The target is a DUF4258 domain-containing protein from Eubacteriales, and the binder is a nanobody. Every structure and binding effect described here comes from computation, not measurement.

Target sequence: MDPKIVIRRAAENEEYYFDLPHALEEADKDAITVYDVEEVMIKGKINQKNPSKNRYRLRYKDIQIVVELVNCEVNIITVMREDRRDNYGKNL

Starting design: QVQLVETGGGLVQAGGSLRLSCVASGGTSDIYRMGWFRQAPGKERDFVAGILLRDGTTYYQDSVKGRFTISRDNAKNTVYLQMNSLKPEDTAVYYCKARLLVRGGPLLTEDVWGRGTLVTVSS

Co-folded model of the target and the binder:
């Protein structure tokens, strides 16, 4: 099954888990909420894959998440806002 | 403590309609999402419909899109499931679920379930 469909359905169906405490710590750093994470899962696009670990990076607006698909579970490994430092030199 | 009570289940012929209600009580200010799940005999509990309380965004299982409508009465902490064009395969116990934000972090949540209401659709 297409990983994007699996991830979208997991958010819609409330059948996913966070990798705690790591995902929580990252969300605190970037002020990311459960609403933001679900929005990325539903509307985001996969922009990077690691097939050997079944990991997928999804992006929507300025938020990225890393999802791992293992044992029929959808696990949110980490969350982040796009690093604005990558754009810092362009705005000087 | 949040408690959920479902009503509106019953026996209906195929093609008919039912409206389920779920009333939330207790510390309801932390609820961010409510929804309906169903469990047919011998099957796992499956998602049916959900609604985000922040902005009213709704989600539906594909098999019920266009037939079922979830809605909310903001003043009463109540969600409804309007079920139209019912089919025998819709026969199940329907459960209300609330997902709450929990203190300690922006991603921490807790789930509360109702006891369920039986819907039987005869052919």
């Amino acid at each position: 099954m297409d990983p994007k469909i699996v991830i979208r359905r997991a958010a819609e169906n409330e059948e996913y888990y966070f990798d705690l405490p790591h995902a929580l710590e990252e969300a605190d750093k970037d002020a990311i909420t459960v609403y933001d994470v679900e929005e990325v899962m539903i509307k985001g696009k996969i922009n990077q894959k690691n097939p050997s670990k079944n990991r997928y990076r999804l992006r929507y607006k300025d938020i990225q998440i890393v999802v791992e698909l293992v044992n029929c579970e959808v696990n949110i490994i980490t969350v982040m806002r796009e690093d604005r430092r990558d754009n810092y030199g362009k705005n000087l | 403590q949040v408690q959920l009570v479902e009503t509106g289940g019953g026996l209906v012929q195929a093609g008919g309609s039912l409206r389920l209600s779920c009333v939330a009580s207790g510390g309801t200010s932390d609820i961010y999402r409510m929804g309906w799940f169903r469990q047919a005999p011998g099957k796992e509990r499956d998602f049916v419909a959900g609604i985000l309380l922040r902005d009213g965004t709704t989600y539906y299982q594909d098999s019920v899109k266009g037939r079922f409508t979830i809605s909310r009465d903001n003043a009463k902490n109540t969600v409804y499931l309007q079920m139209n064009s019912l089919k025998p395969e819709d026969t199940a116990v329907y459960y209300c679920k609330a997902r709450l934000l929990v203190r300690g972090g922006p991603l921490l949540t807790e789930d509360v379930w109702g006891r369920g209401t039986l819907v039987t659709v005869s052919s």

Numbering runs sequentially along each chain, without an antibody scheme. In the starting model, the binder's R33, K97 and R99 form salt bridges with target E14, and R33 also reaches target E38. Binder Y32, L52 and R54 lie against Y35 on a target helix, while binder Y59 rests on target E12 and I42. In CDR3, P106, L107 and L108 cover a largely nonpolar patch around target L24.

The baseline is the best design so far, and each mutant is built from it and compared with it. All mutated positions are the binder's.

## Mutant 1

Carrying Y to N at position 32, Y to G at 59, R to S at 99 and L to I at 107, the binder is predicted to attach much less firmly. No reliable pose emerges. The mutations remove aromatic rings from target Y35 and I42, take a positive charge from target E14 and reshape the leucine beside target F18. Any of these could be responsible.

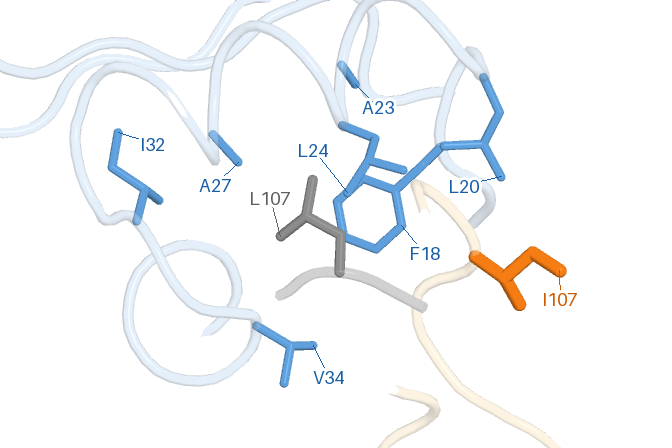
L to I at 107 near target F18, L24 and A27, overlaid on the baseline pose, with the old side chain gray, the new one orange and target residues blue. In every panel, a dashed line is a polar contact in that particular model; the description keeps to bonds found in a majority of the models.

## Mutant 2

Following Y to T at position 32, R to S at 99, L to I at 101 and L to V at 108, predicted binding is far weaker, with no trustworthy placement. Threonine is probably too short to keep Y32's hydrogen bond to target E38, and serine cannot form a salt bridge with target E14. The leucines had smaller roles, but no mutation is isolated.

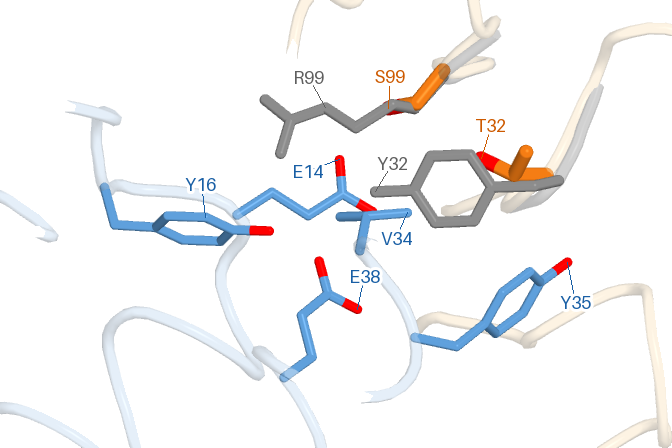
Y to T at 32 and R to S at 99, overlaid near target E14, Y35 and E38.

## Mutant 3

Given R to Y at position 99, G to R at 104, P to R at 106 and L to V at 107, modelled binding drops sharply and the pose is uncertain. Baseline P106 and L107 sit against target L24 and A27. Bringing bulky charges there while shortening the leucine may spoil the fit, though position 99 also loses its charge.

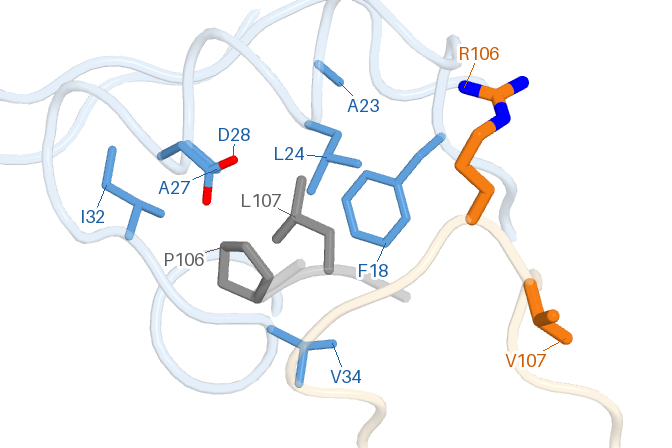
P to R at 106 and L to V at 107, overlaid near target L24, A27 and D28.

## Mutant 4

Here's what R to A at position 33 does: it greatly lowers predicted affinity, leaving no dependable pose. This CDR1 arginine hydrogen-bonds to the backbone of target A11 and E12 and pairs with the acidic E14 and E38. Alanine can do none of this, so R33 looks like an anchor.

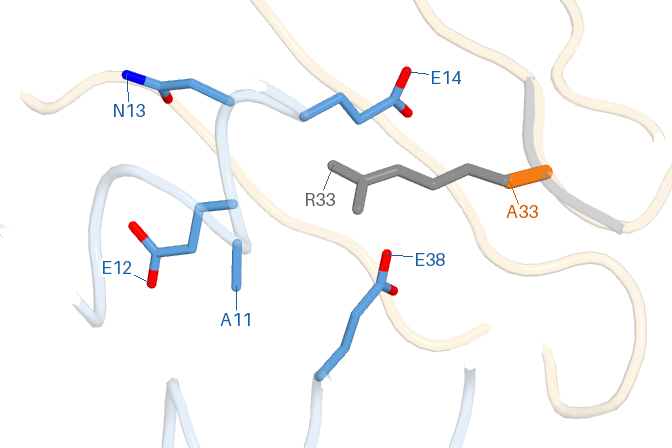
R to A at 33, overlaid near target A11, E12, E14 and E38.

## Mutant 5

With R to H at position 33, Y to D at 59, K to L at 97 and L to Q at 107, the binder is expected to hold far less firmly. The model cannot place it with confidence. Positive charge is lost beside target E14, an acid arrives near target E12, and a polar amide replaces the leucine in the nonpolar patch. Each is a plausible cost.

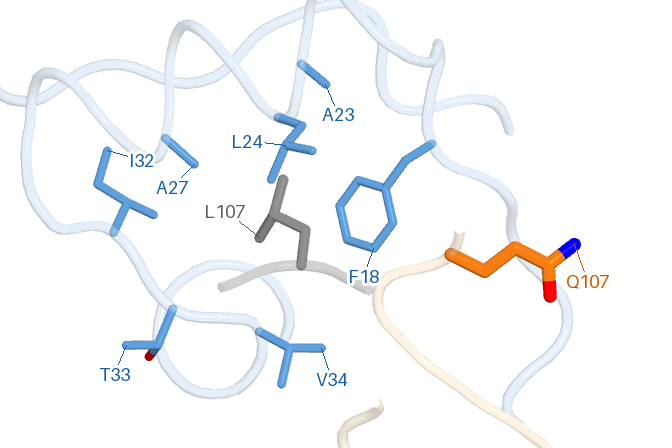
L to Q at 107, overlaid near target F18, A23, L24 and A27.

## Mutant 6

After Y to W at position 32, the binder is predicted to bind more weakly, and its pose is unresolved. Tyrosine lies against target V34 and Y35 and hydrogen-bonds to E38. Tryptophan is bulkier and lacks the hydroxyl, which suggests that an aromatic ring alone is not enough.

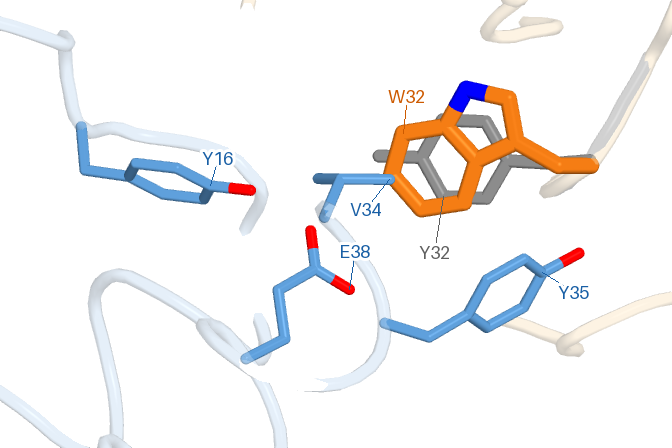
Y to W at 32, overlaid near target V34, Y35 and E38.

## Mutant 7

Computed binding, given R to K at position 33, Y to K at 59, R to H at 99 and G to W at 105, falls steeply. No convincing complex forms. Lysine keeps the charge at 33 but lacks arginine's branched hydrogen-bonding head, and histidine is a shorter, mostly neutral partner for target E14. The other mutations may contribute too.

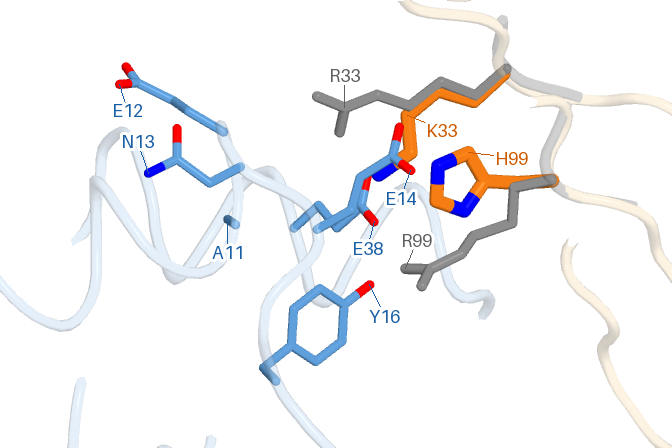
R to K at 33 and R to H at 99, overlaid near target E12, E14 and E38.

## Mutant 8

Changing K to W at position 97 lowers predicted affinity a great deal and leaves the placement in doubt. The lysine, at the base of CDR3, forms a salt bridge with target E14. A large neutral ring cannot replace that pairing and may also crowd the site.

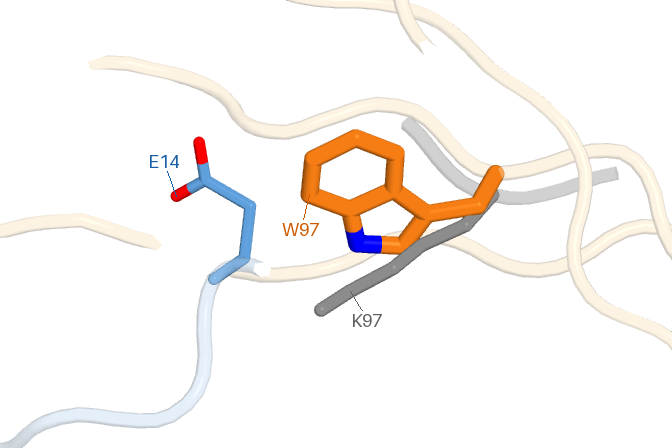
K to W at 97 beside target E14.

## Mutant 9

Carrying L to Y at position 52, the binder is predicted to attach more firmly. Leucine in this CDR2 position touched only target Y35. Tyrosine keeps that contact, extends along the helix to E38 and I42, and hydrogen-bonds to E38. Its ring and hydroxyl seem to suit this mix of nonpolar and acidic surface.

Elsewhere, binder D55 gains a salt bridge with target K43, though it also nears the like-charged E39. Binder L101 picks up target T33, while binder Y32 and L107 lose target V34 and A23, respectively. This mutant becomes the baseline.

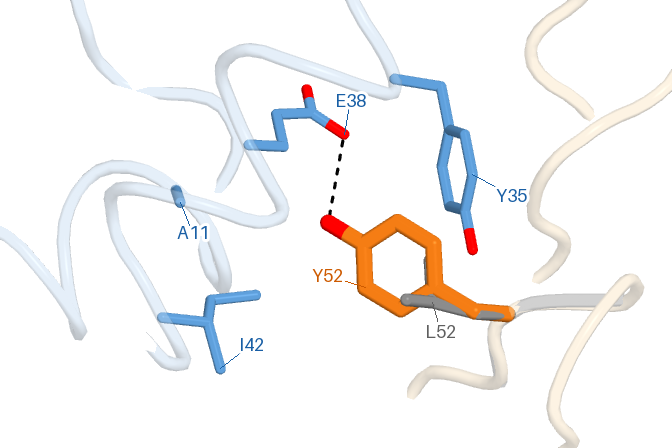
L to Y at 52 near target Y35, E38 and I42, with the old binder laid onto the new pose.

## Mutant 10

Following L to E at position 108, the binder is expected to bind about as strongly as before. In the current baseline this leucine has no lasting contact with the target, and the glutamate makes none either, which probably explains the tolerance. The baseline keeps L108.

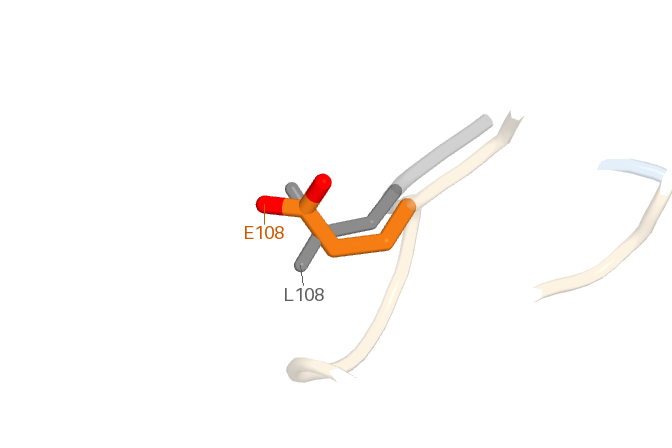
L to E at 108, with no target residue close enough to draw.

## Mutant 11

Given M to R at position 34, R to A at 54, Y to L at 59 and G to Q at 105, predicted binding rises. A54 still touches target Y35, and L59 covers target E12 and I42 as tyrosine did. Positions 34 and 105 make no consistent target contact before or after.

Binder P106 gains a backbone-to-backbone hydrogen bond with target V34, and binder L107 regains target A23. Meanwhile binder R99 loses its salt bridge with target E14, and binder L101 loosens from target T33. CDR3 may be seated better, but no single mutation can take the credit. All four join the baseline.

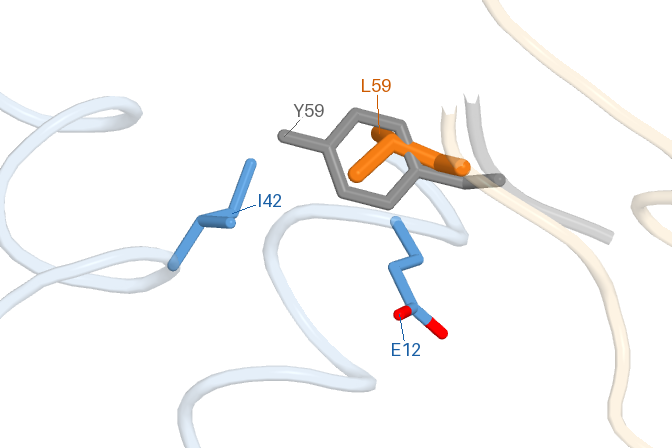
Y to L at 59 beside target E12 and I42.

## Mutant 12

Here's what R to N at position 33 does: it cuts predicted affinity severely, and no reliable pose remains. Asparagine can donate hydrogen bonds, but it is short and neutral. As with alanine, the likely problem is lost reach and charge between target E14 and E38.

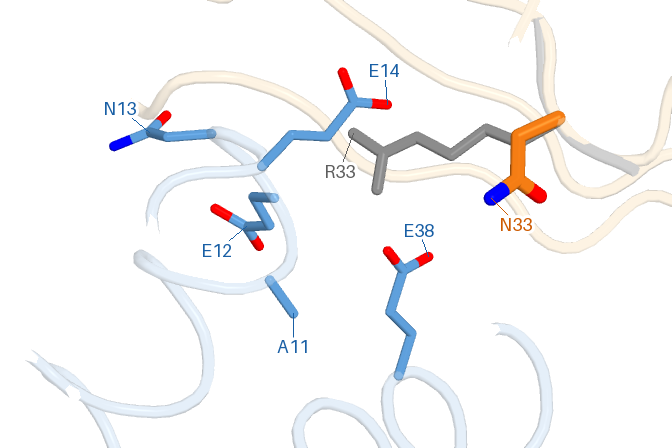
R to N at 33, overlaid near target A11, E12, E14 and E38.

## Mutant 13

With D to E at position 55, K to N at 97, R to H at 99 and L to V at 107, modelled attachment is much less firm and the pose is unsettled. Baseline K97 pairs with target E14 and R99 now with target E38, so losing those charges is a likely cost. The longer acid near target K43 and the shorter side chain at 107 cannot be judged separately.

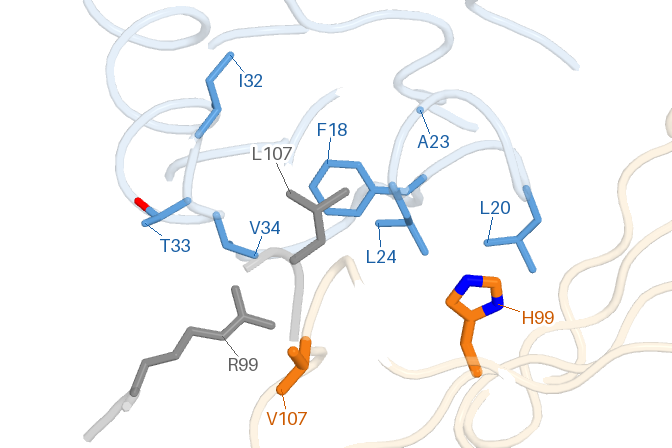
L to V at 107 and R to H at 99, with target F18, L24 and V34.

## Mutant 14

After Y to A at position 52, predicted binding is far weaker. Alanine only grazes target Y35, giving up the packing on E38 and I42 and the hydrogen bond to E38. Tyrosine outperforms both leucine and alanine here, apparently because it spans more of the helix and offers a polar tip.

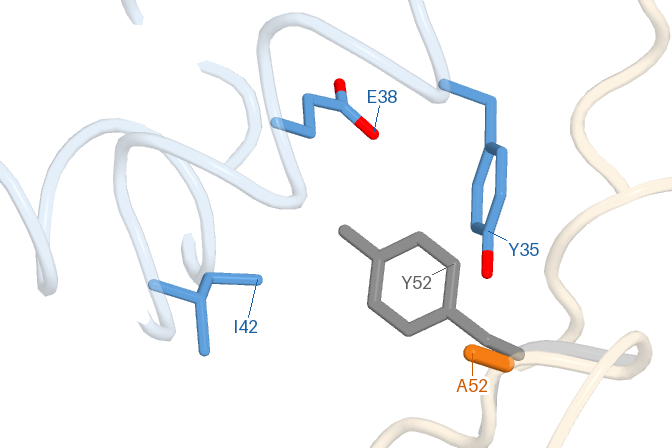
Y to A at 52 beside target Y35, E38 and I42.

## Mutant 15

Expected binding, given Y to K at position 52, R to M at 99, L to W at 101 and L to V at 107, drops heavily, with no credible placement. The ring at 52 and the charge at 99 both go, and each engaged target E38. Tryptophan also adds bulk where leucine only brushed target T33, V34 and Y35. Their shares of the loss are unknown.

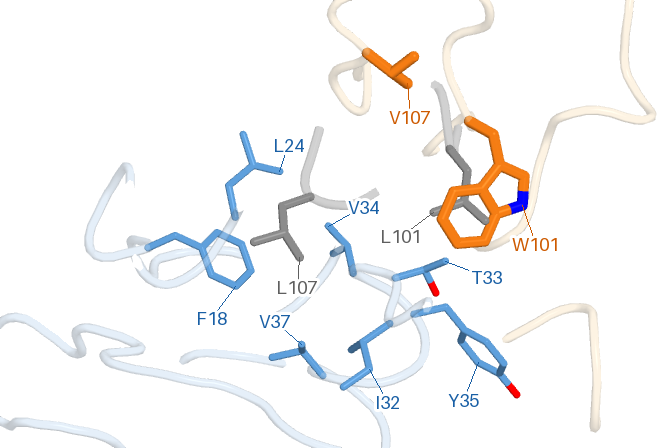
L to V at 107 and L to W at 101, overlaid near target F18, L24, V34 and Y35.

## Mutant 16

Changing R to I at position 33, D to N at 55, T to G at 57 and L to P at 107 greatly reduces predicted affinity and leaves the pose uncertain. Losing R33 could be enough, judging by the single mutants. The binder also gives up D55's charge and T57's hydrogen bond, both directed at target K43, and proline may distort CDR3.

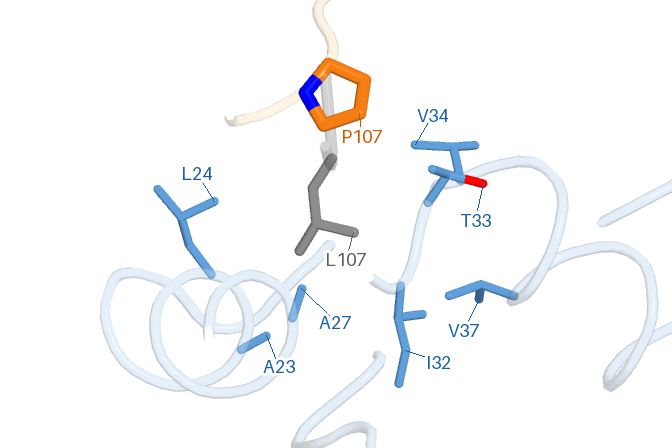
L to P at 107, overlaid near target A23, L24, A27 and V34.

## Mutant 17

Carrying L to K at position 59, the binder is predicted to attach much less firmly. Lysine still lies on target E12 and I42, and binder R99 even regains its salt bridge with target E14, so the contacts do not explain the loss. Possibly a charge is costly against I42, where tyrosine and leucine both fit.

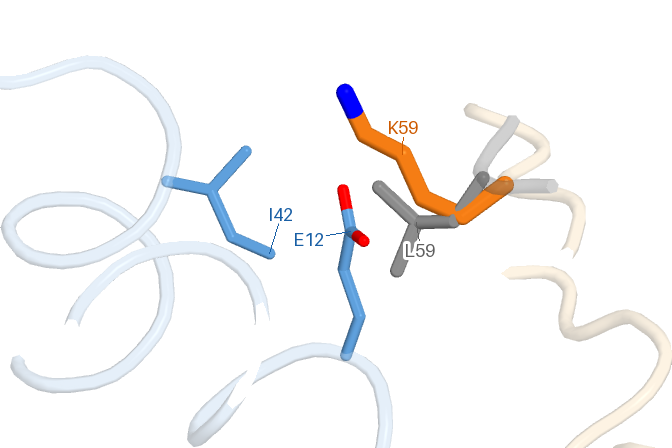
L to K at 59 beside target E12 and I42.

## Mutant 18

Following K to N at position 97, computed binding is far weaker, with no dependable pose. Asparagine is small and polar yet fares poorly, as tryptophan did. This points to the lost salt bridge with target E14 more than to crowding.

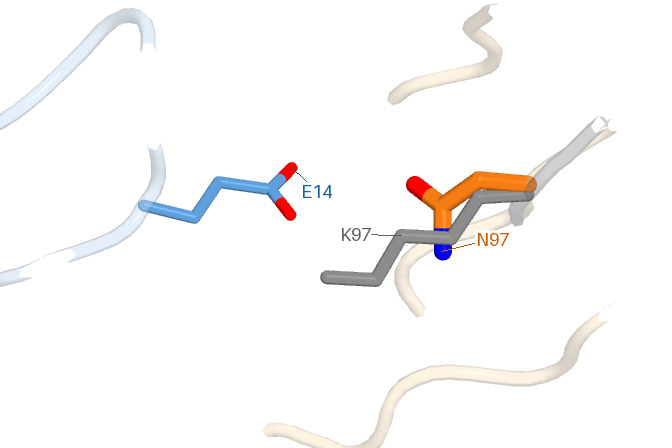
K to N at 97 beside target E14.

## The final design

The best design is mutant 11, which combines Y52 with R34, A54, L59 and Q105. It is predicted to bind far better than the start, although its modelled interface is only moderately confident.

Final design: QVQLVETGGGLVQAGGSLRLSCVASGGTSDIYRRGWFRQAPGKERDFVAGIYLADGTTLYQDSVKGRFTISRDNAKNTVYLQMNSLKPEDTAVYYCKARLLVRGQPLLTEDVWGRGTLVTVSS

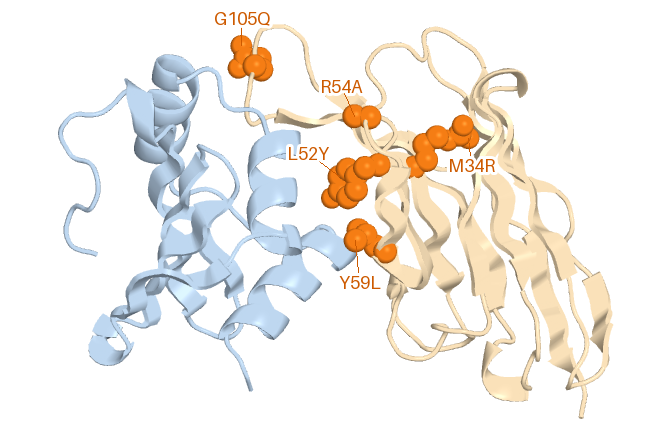
The whole final complex, with the target pale blue, the binder pale orange and the side chains changed from the start as orange spheres.

## What this target wants

The predictions favor long, positively charged side chains facing target E14 and E38, above all binder R33 and K97. R99 serves the same region, though it never changes alone. Along the target helix bearing Y35, E38 and I42, they favor tyrosines at binder positions 32 and 52, each packing on Y35 and hydrogen-bonding to E38, and a hydrophobic side chain such as leucine at 59.

Binder L107 fills the nonpolar patch around target F18, A23, L24, A27 and V34, with P106 alongside, while binder D55 and T57 engage target K43. These look worth keeping, but the mutants alter them only in combination. Position 108 tolerates glutamate.

The predictions argue against short or neutral replacements at 33, loss of the charge at 97, tryptophan at 32, alanine at 52 and lysine at 59.